Mutating an antibody Fv against a Kurthia group I intron endonuclease

The target is a group I intron endonuclease from Kurthia, and the sequence used here may be just one domain of it.

Target sequence: MDHRKELKEQYKEIKIEAGIYTITNTQSGDVYVGELNNLKRLNGIQFQLKTNTHNIKKLQADWNELGEGGFKFEVIEVIKQPETGYFDMKKELEKRQLHWIEQLSPAYNA

The site is a helical stretch and its neighbouring loops. The binder is an antibody Fv made of a VH and a VL chain, each numbered sequentially, without an antibody numbering scheme.

Starting design: VH: QVQLQESGPGLVKPSQTLSLTCSFSGFSLSTEFELVGWIRQPSGKGLEWLAHILPSDKKYYNPSLKSRLTISKDTSKNQVSLKITSVTAADTAVYFCARESDDEKYEASWGQGTLVTVSS VL: DIQMTQSTSSLSASVGDRVTITCRASQSIGDNLNWYQQKPGKAVKLLIYWASNLQSGVPSRFSGSGSGTDYTLTISSLQQEDFATYFCQQGYGGLWTFGQGTKLEIK

In silico complex, binder last:
């Protein structure tokens, strides 16, 4: 086994992509728009809902009634970081989340 | 590598308070998508969930035992503790602590358990 | 309080058999169901999470299925190391309940 190739693949696996996602109630059409600084953690949002710990009470209640099969998760934007210059990921995520809230008028974000 | 280890008194007299500590390594109970909890198993019987605690300090208790249970954490020591008041022989069991998380991948890990006997 | 019923407490089977173990919830639990394997002297091992997802490192002969109130663990071709006790666990609303367990014994 090529130890150097294994290390390079391990470094590739550390890559972190930030972005904006939606949770859609497929019965009502109601949407939640969220952001994550690491989209690999999207499974963690499902964990919050399954453990009854999500902070949006209406979304949590609807999830408890309908279950996982009543909802759709989608990544709707991956944030591109410029190669050089100042970049504040936290502010960019807030800006892009607000953009999508304006575009989608999501009921769960109200 | 995630590891959890339970410690407890071994023997407790009826009516006393049972105190258990879960010491863990490989995680810090400080990220959003995890919990640590306690499960017990009397000899030759099934598993009974007792409580769990999240990094936010949100706590859940088995409703049938809630009045006797207190779960707490000390993240600086990587510990989660459980107290059970007014114990009886029915509290004799092996006590497990366990972690569940779904950060980037789903993980579940249990300690090996510690036997607690309630006897006069 | 949500009750989990494993109607079979003990099951005998031979190496190579297809084995199914069932678990029924007293109400719908939204696929919030895990399957665990317990062997004497060993840590309890997660097999299946969220009803149907195979945990990393668990052999592909294990699978989970079901929804609503009825859930099934299947071992497609039983191996010697699979003789153990199997528990289902629900977590609806953040409160856990385990089934009574099904002990899988060699025939």
């Amino acid at each position: 086994m090529d130890h150097r190739k294994e290390l390079k693949e391990q470094y590739k696996e550390i890559k972190i992509e930030a972005g904006i996602y939606t949770i859609t109630n497929t019965q009502s059409g109601d949407v939640y728009v969220g952001e994550l600084n690491n989209l690999k953690r999207l499974n963690g949002i499902q964990f919050q809902l399954k453990t009854n710990t999500h902070n949006i009470k209406k979304l949590q209640a609807d999830w408890n009634e309908l279950g996982e099969g009543g909802f759709k998760f989608e990544v709707i934007e991956v944030i591109k970081q410029p190669e050089t210059g100042y970049f504040d990921m936290k502010k960019e995520l807030e800006k892009r989340q607000l953009h999508w809230i304006e575009q989608l008028s999501p009921a769960y974000n109200a | 590598q995630v590891q959890l280890q339970e410690s407890g008194p071994g023997l407790v007299k009826p009516s006393q308070t049972l105190s258990l500590t879960c010491s863990f390594s490989g995680f810090s109970l400080s990220t959003e998508f995890e919990l640590v909890g306690w499960i017990r198993q009397p000899s030759g019987k099934g598993l009974e969930w007792l409580a769990h605690i999240l990094p936010s300090d949100k706590k859940y208790y088995n409703p049938s035992l809630k009045s006797r249970l207190t779960i707490s954490k000390d993240t600086s020591k990587n510990q989660v503790s459980l107290k059970i008041t007014s114990v009886t022989a029915a509290d004799t069991a092996v006590y497990f602590c366990a972690r569940e998380s779904d950060d980037e991948k789903y993980e579940a890990s249990w300690g090996q358990g510690t036997l607690v006997t309630v006897s006069s | 309080d949500i009750q989990m019923t494993q109607s079979t407490s003990s099951l005998s089977a031979s190496v190579g058999d297809r084995v199914t173990i069932t678990c029924r919830a007293s109400q719908s639990i939204g696929d919030n169901l895990n399957w665990y394997q317990q062997k004497p002297g060993k840590a309890v091992k997660l097999l299946i999470y969220w009803a149907s997802n195979l945990q990393s490192g668990v052999p592909s002969r294990f699978s989970g299925s079901g929804s609503g109130t009825d859930y099934t663990l299947t071992i497609s071709s039983l191996q010697q190391e699979d003789f153990a006790t199997y528990f289902c666990q629900q977590g609806y609303g953040g409160l856990w309940t385990f089934g009574q367990g099904t002990k899988l014994e060699i025939k």

The target helix presents positive charges at Lys40, Arg41 and Lys50, a small Gly44 and an aromatic Phe47, and it runs through Thr51 into a loop carrying Asn52 and Thr53. In the starting design, CDR-H1 and CDR-H3 cover the helix, CDR-H2 meets the loop, and the VL loops reach Lys50, Asn52 and Asn64. All structures and outcomes here are computed, with each mutation's effect inferred from a predicted interface and nothing measured. Every round mutates the baseline, the best design so far.

Round 1 changes VH Glu34 to Ala and VH Glu100 to Leu. Glu34, in CDR-H1, only grazes target Phe47, while Glu100, in CDR-H3, rests against it. The variant ranks far worse and is dropped. It cannot be placed reliably on the target, so there are no new contacts to read. Hydrophobic residues might seem natural beside a phenylalanine, but one or both glutamates may help shape the loops or complement the site's positive charge.

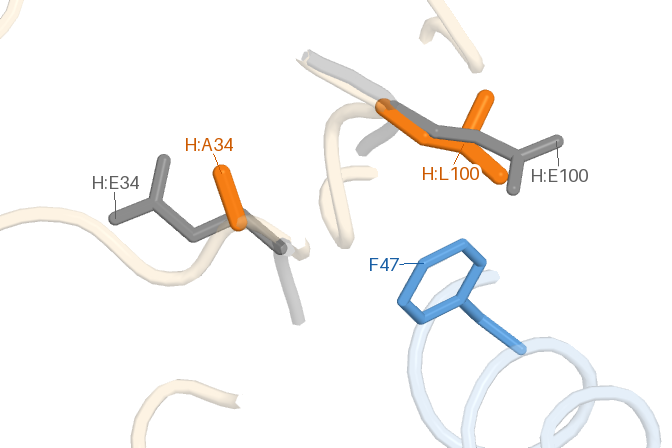
VH Glu34 to Ala and Glu100 to Leu are laid onto the earlier design's pose by target Phe47, with old side chains gray, new ones orange and target residues blue. In every panel, a dashed line is a polar contact in that particular model; the description keeps to bonds found in a majority of the models.

Round 2 takes VH Phe33 to Val and VH Glu34 to Trp. Phe33 lies across target Arg41, Gly44, Ile45 and Gln48, and Glu34 is at the edge of Phe47. The calculation strongly disfavors the pair, and no dependable complex emerges. A glycine leaves a shallow hollow on a helix that a flat ring can cover, so valine may be too short, although the tryptophan could equally be responsible.

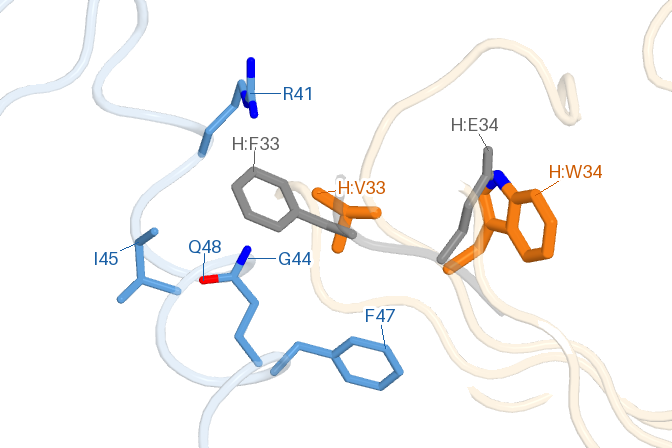
VH Phe33 to Val and Glu34 to Trp are shown with target Arg41, Gly44, Ile45, Phe47 and Gln48.

In round 3, the same residues against the helix change again, VH Phe33 to Tyr and VH Glu34 to Val. This is a far poorer predicted binder, with an uncertain placement. Keeping a ring at position 33 is therefore not enough: the added hydroxyl, the replacement of Glu34 or both seem to be costly.

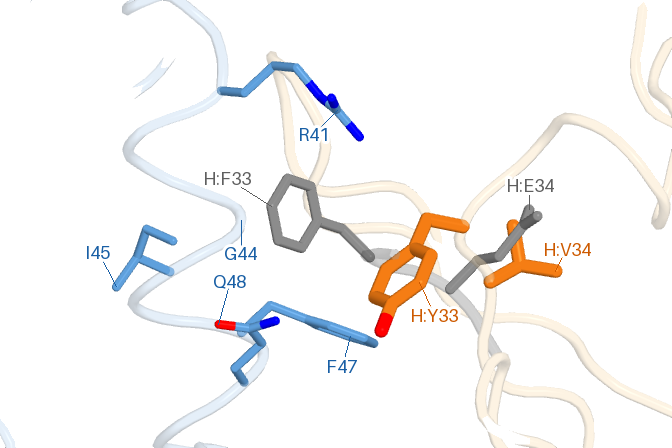
VH Phe33 to Tyr and Glu34 to Val are laid onto the earlier pose near target Arg41, Gly44, Ile45, Phe47 and Gln48.

Round 4 changes VL Asp31 to Asn and VL Tyr92 to Gly. Asp31, in CDR-L1, has no consistent partner, whereas Tyr92, in CDR-L3, leans on target Asn64 and hydrogen-bonds to its backbone. The ranking is about the same, so the baseline stays. Asn31 just reaches target Glu68, and Gly92 brushes Lys50. Elsewhere, VH Glu100 gains a salt bridge to Lys50, while VL Asn32 and Gly93 lose hydrogen bonds. Gains and losses plausibly cancel, and the Asn64 contact looks dispensable.

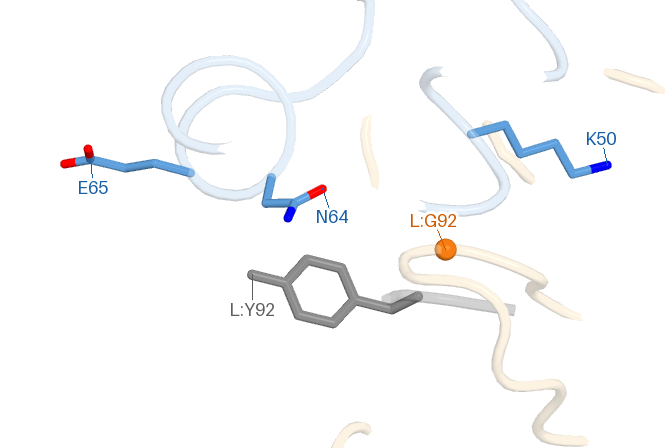
VL Tyr92 to Gly is shown with target Lys50, Asn64 and Glu65.

Round 5 pairs VH Asp103 to Thr with VL Gly91 to Met. Asp103 sits against target Arg41 in a salt bridge, and Gly91 scarcely reaches Lys50. Together the mutations are predicted to weaken binding greatly. Without a trustworthy structure, the lost charge, the branched threonine and the added methionine cannot be told apart as causes.

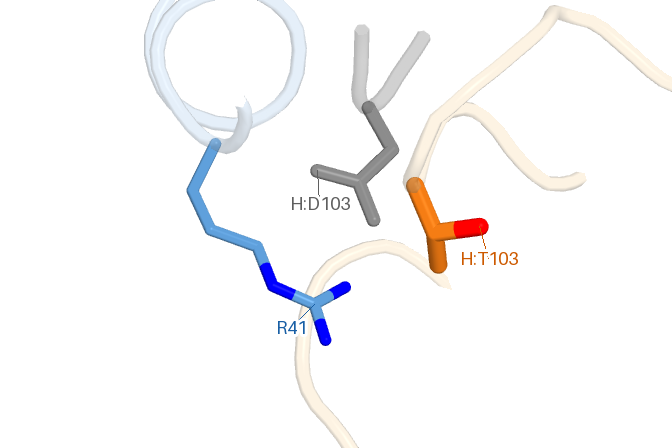
VH Asp103 to Thr is shown beside target Arg41.

Round 6 combines VH Glu100 to Leu with VH Asp103 to Gly, replacing residues that meet target Phe47 and Arg41, respectively. The design ranks worse and has no well-defined pose. Removing two acids from CDR-H3 may reduce its attraction to this basic helix, though they need not matter equally.

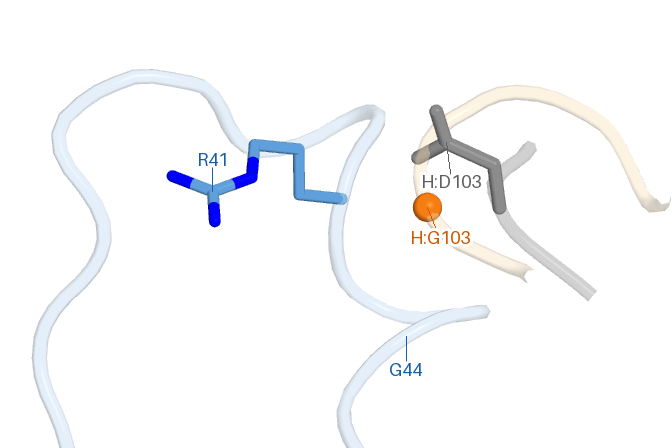
VH Asp103 to Gly appears with target Arg41 and Gly44.

Round 7 brings VH Phe33 to Leu and VL Gly91 to Glu. The first removes the ring over target Gly44 and its neighbours, and the second replaces a residue on the fringe of Lys50. The result is a much poorer predicted binder whose position is unresolved. Leucine may cover the helix less well, or the glutamate may be partly buried without a suitable partner.

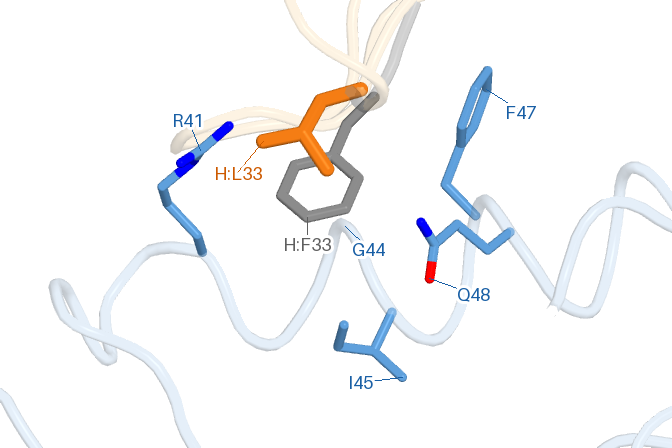
VH Phe33 to Leu is laid onto the earlier pose with target Arg41, Gly44, Ile45, Phe47 and Gln48.

Round 8 changes VL Trp50 to Arg and VL Tyr92 to Gly. Trp50, in CDR-L2, lies against target Lys50, and Tyr92 contacts Asn64. Predicted binding is essentially unchanged, and neither mutation is kept. Arg50 touches target Asn43 and hydrogen-bonds to Gln46, while Gly92 skims Lys50. That lysine gains a salt bridge with VH Glu100 and a backbone hydrogen bond with VL Gly94, but VH Phe33 loses its packing against Arg41 and Ile45. The interface seems to trade one set of contacts for another.

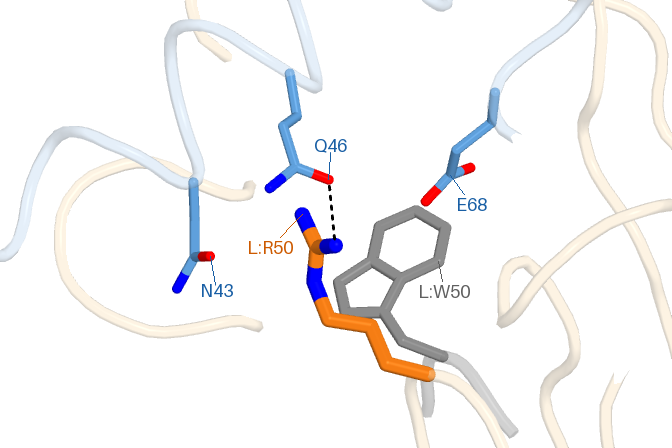
VL Trp50 to Arg is shown with target Asn43, Gln46 and Glu68, with the old binder laid onto the new pose.

Round 9 takes VH Glu34 to Val and VL Gly94 to Tyr. Both old residues make only glancing contact with the target, Glu34 at Phe47 and Gly94 at Lys50, Thr51 and Asn52. The variant is heavily disfavored by the calculation and gives no reliable pose. Such faint contacts do not explain the loss, which may instead involve loop shape or crowding.

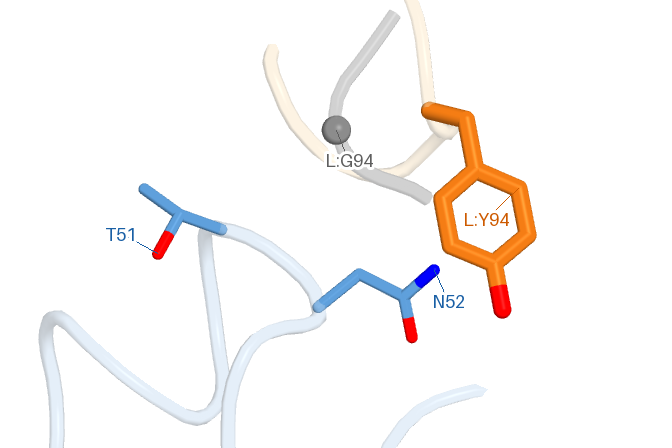
VL Gly94 to Tyr is laid onto the earlier pose next to target Thr51 and Asn52.

In round 10, the mutations are VH Leu54 to Tyr and VL Gly93 to Asp. Leu54, in CDR-H2, rests on target Thr53, and the Gly93 backbone hydrogen-bonds to Asn52. This design ranks far worse, with no convincing arrangement on the target. Glycine allows backbone angles that other residues resist, so the aspartate may distort CDR-L3, but the tyrosine cannot be excluded.

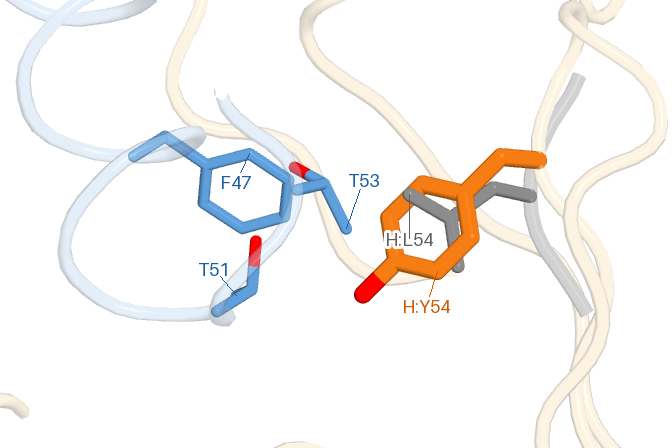
VH Leu54 to Tyr is shown with target Phe47, Thr51 and Thr53.

Round 11 changes VH Glu34 to Ile and VH Asp102 to Tyr. Glu34 borders target Phe47, while Asp102 touches Asn43 and Phe47 and shares a backbone-to-backbone hydrogen bond with Gly44. The pair is predicted to weaken binding, and the new contacts are uncertain. Tyrosine may be too large so near the helix, although every variant lacking Glu34 has also fared poorly.

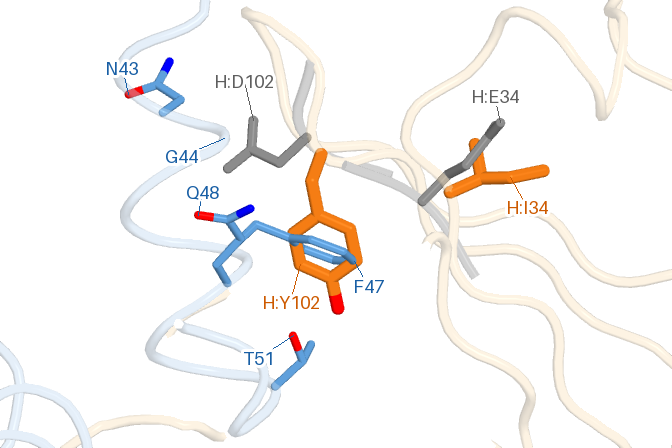
VH Glu34 to Ile and Asp102 to Tyr are laid onto the earlier pose with target Asn43, Gly44, Phe47, Gln48 and Thr51.

Round 12 changes VH Leu54 to Phe and VH Tyr60 to Phe. Both old residues touch target Thr53, and Tyr60 also hydrogen-bonds to the backbone of Thr51 and Asn52. The variant ranks better and becomes the baseline. Phe54 reaches Thr51 as well as Thr53, and Phe60 lies against Asn52 and Thr53. Broader nonpolar packing may outweigh the lost hydrogen bonds, whose net value is often small because water competes for them. Neither mutation can be credited alone.

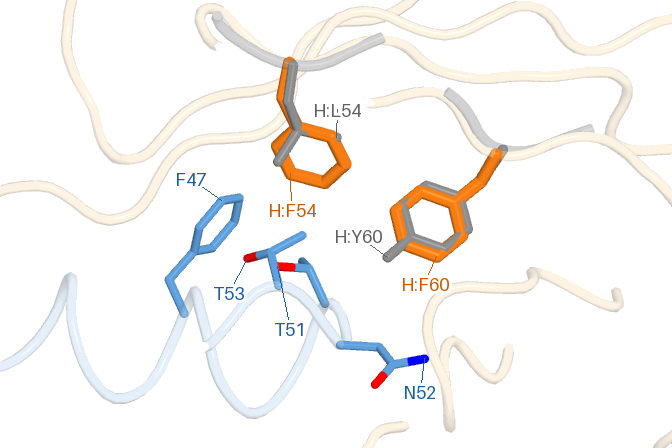
VH Leu54 to Phe and Tyr60 to Phe appear with target Phe47, Thr51, Asn52 and Thr53.

Round 13 introduces VH Lys58 to Asn and VL Asn32 to Tyr. Lys58 hydrogen-bonds to the backbone of target Asn52 and touches Thr53, while Asn32 bonds to the backbone of Lys50. The calculation shows no real preference, so the baseline holds. Asn58 keeps only the Thr53 contact, Tyr32 settles against Lys50 and Thr51, and VL Gly93 gains a backbone bond to Lys50. These additions may roughly repay the lost hydrogen bonds.

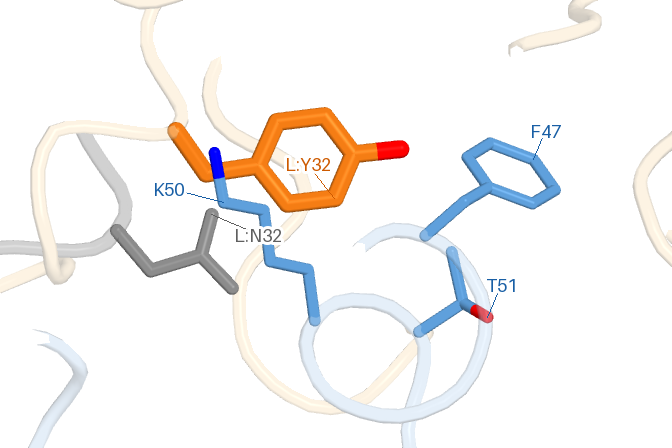
VL Asn32 to Tyr is shown with target Phe47, Lys50 and Thr51.

Round 14 takes VH Glu34 to Met, at the margin of target Phe47, and VH Phe60 to Met, where the ring covers Asn52 and Thr53. Predicted binding weakens sharply, and the complex is poorly defined. A flexible methionine may be a poor substitute for the ring, but losing Glu34 is again a plausible cause.

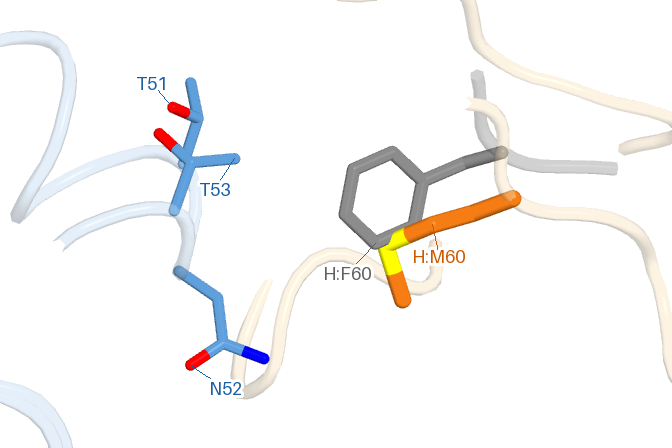
VH Phe60 to Met appears beside target Thr51, Asn52 and Thr53.

Round 15 changes VH Asp102 to Val and VL Asn32 to Ile. Asp102 meets target Asn43, Gly44 and Phe47, and Asn32 bonds to the Lys50 backbone. The variant is a poorer predicted binder. Val102 touches Gly44 and Phe47 but lacks the backbone hydrogen bond, and Ile32 exchanges its bond for packing against Phe47 and Lys50. Other VL contacts form at Lys50, yet VH Leu35, VH Phe54 and VL Trp50 each lose some packing. The branched side chains may shift how the Fv sits on the helix.

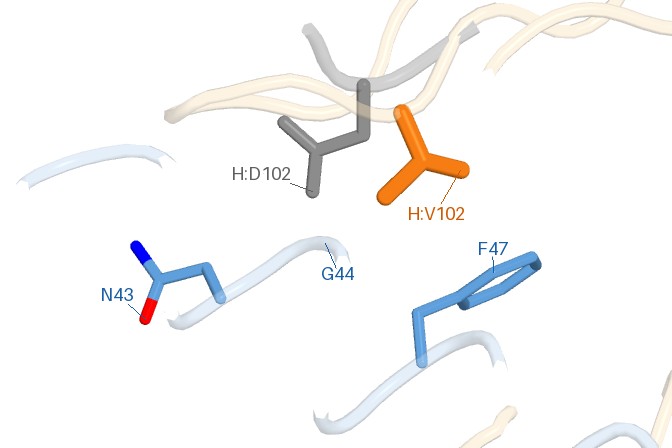
VH Asp102 to Val is shown with target Asn43, Gly44 and Phe47, with the old binder laid onto the new pose.

Round 16 makes VH Asp102 to Ser and VH Asp103 to Gly, replacing the residue bonded to target Gly44 and the salt-bridge partner of Arg41. The ranking hardly moves, and the baseline is retained. Ser102 preserves the Gly44 backbone bond and the Phe47 contact, while Gly103 only skims the helix. The salt bridge thus seems expendable here, which points to Glu100 to Leu as the likelier problem in round 6, although the backgrounds differ.

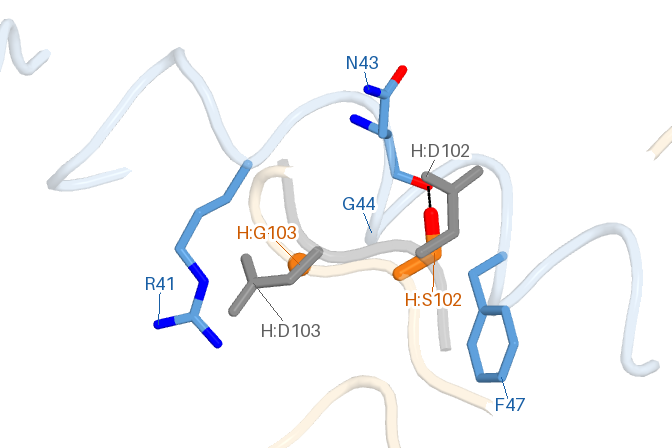
VH Asp102 to Ser and Asp103 to Gly appear with target Arg41, Asn43, Gly44 and Phe47.

Round 17 pairs VH Phe54 to Ser with VL Gly91 to Phe. Phe54 covers target Thr51 and Thr53, and Gly91 is just within reach of Lys50. The calculation favors this variant, and both mutations enter the baseline. Ser54 still touches Thr53, and Phe91 lies against Lys50. VL Asp31 gains a salt bridge to that lysine as VL Asn32 loses its bond there, while VH Leu35 reaches Thr51 and VH Lys58 adds a hydrogen bond to Asn52. A ring along the lysine's hydrocarbon stem and an acid at its tip suit it well, though the smaller serine may also let VH settle.

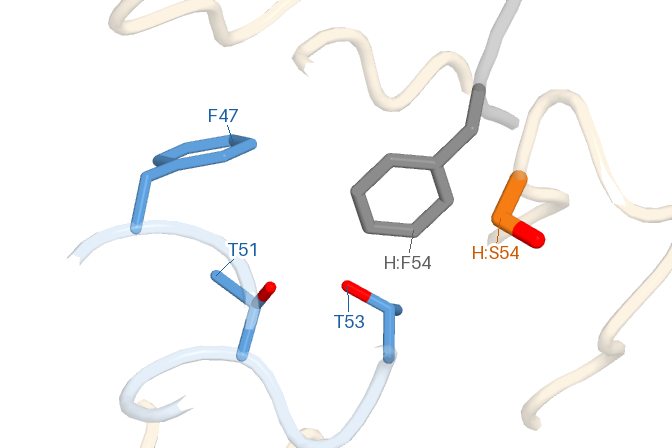
VH Phe54 to Ser is shown with target Phe47, Thr51 and Thr53.

Round 18 changes VH Asp102 to Ala and VL Tyr92 to Lys. Asp102 touches target Asn43 and Phe47 and bonds to Gly44, and Tyr92 bonds to the Asn64 backbone. The pair is predicted to strengthen binding and is carried forward. Ala102 keeps the Gly44 bond and the Phe47 contact, Lys92 has no steady partner, and VL Trp50 now reaches Phe47. A small nonpolar residue probably costs less to bury beside Phe47 than an acid does, but the lysine's contribution cannot be separated.

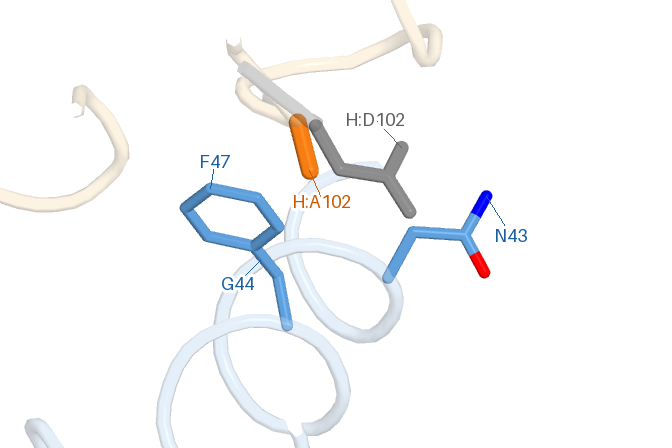
VH Asp102 to Ala is shown with target Asn43, Gly44 and Phe47.

This design is the best overall, differing from the start by VH Ser54, Phe60 and Ala102 and VL Phe91 and Lys92. It ranks far better than the starting design, and its predicted interface is moderately confident.

Final design: VH: QVQLQESGPGLVKPSQTLSLTCSFSGFSLSTEFELVGWIRQPSGKGLEWLAHISPSDKKFYNPSLKSRLTISKDTSKNQVSLKITSVTAADTAVYFCARESADEKYEASWGQGTLVTVSS VL: DIQMTQSTSSLSASVGDRVTITCRASQSIGDNLNWYQQKPGKAVKLLIYWASNLQSGVPSRFSGSGSGTDYTLTISSLQQEDFATYFCQQFKGGLWTFGQGTKLEIK

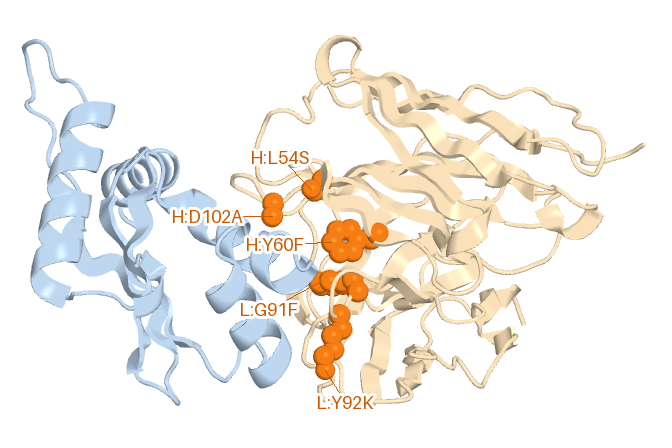
The whole final complex is shown with the target pale blue, the binder pale orange and side chains that differ from the start as orange spheres.

The predictions favor a binder that fits closely along the target helix. VH Phe33 covers the patch around Gly44, while VH Leu35, Glu100, Ala102 and Tyr106 and VL Trp50 surround Phe47. VH position 102 appears to suit a small residue that preserves the backbone bond to Gly44. Target Lys50 is met by aromatic rings at VL 50 and 91 and an acid at VL 31. At the Asn52 and Thr53 loop, the favored arrangement uses a phenyl ring at VH 60 and hydrogen bonds from VH Lys58 and the VL Gly93 backbone. VH 54 needs no large side chain, and VL 92 tolerates very different ones.

The predictions argue against replacing VH Phe33, putting hydrophobic residues in place of VH Glu34 or Glu100, placing bulky or branched residues at VH 102, and adding side chains at VL Gly93 or Gly94. Each caution rests on paired mutations and so remains an inference, but the repeated losses involving Glu34 suggest that a residue with little target contact is not necessarily free to change.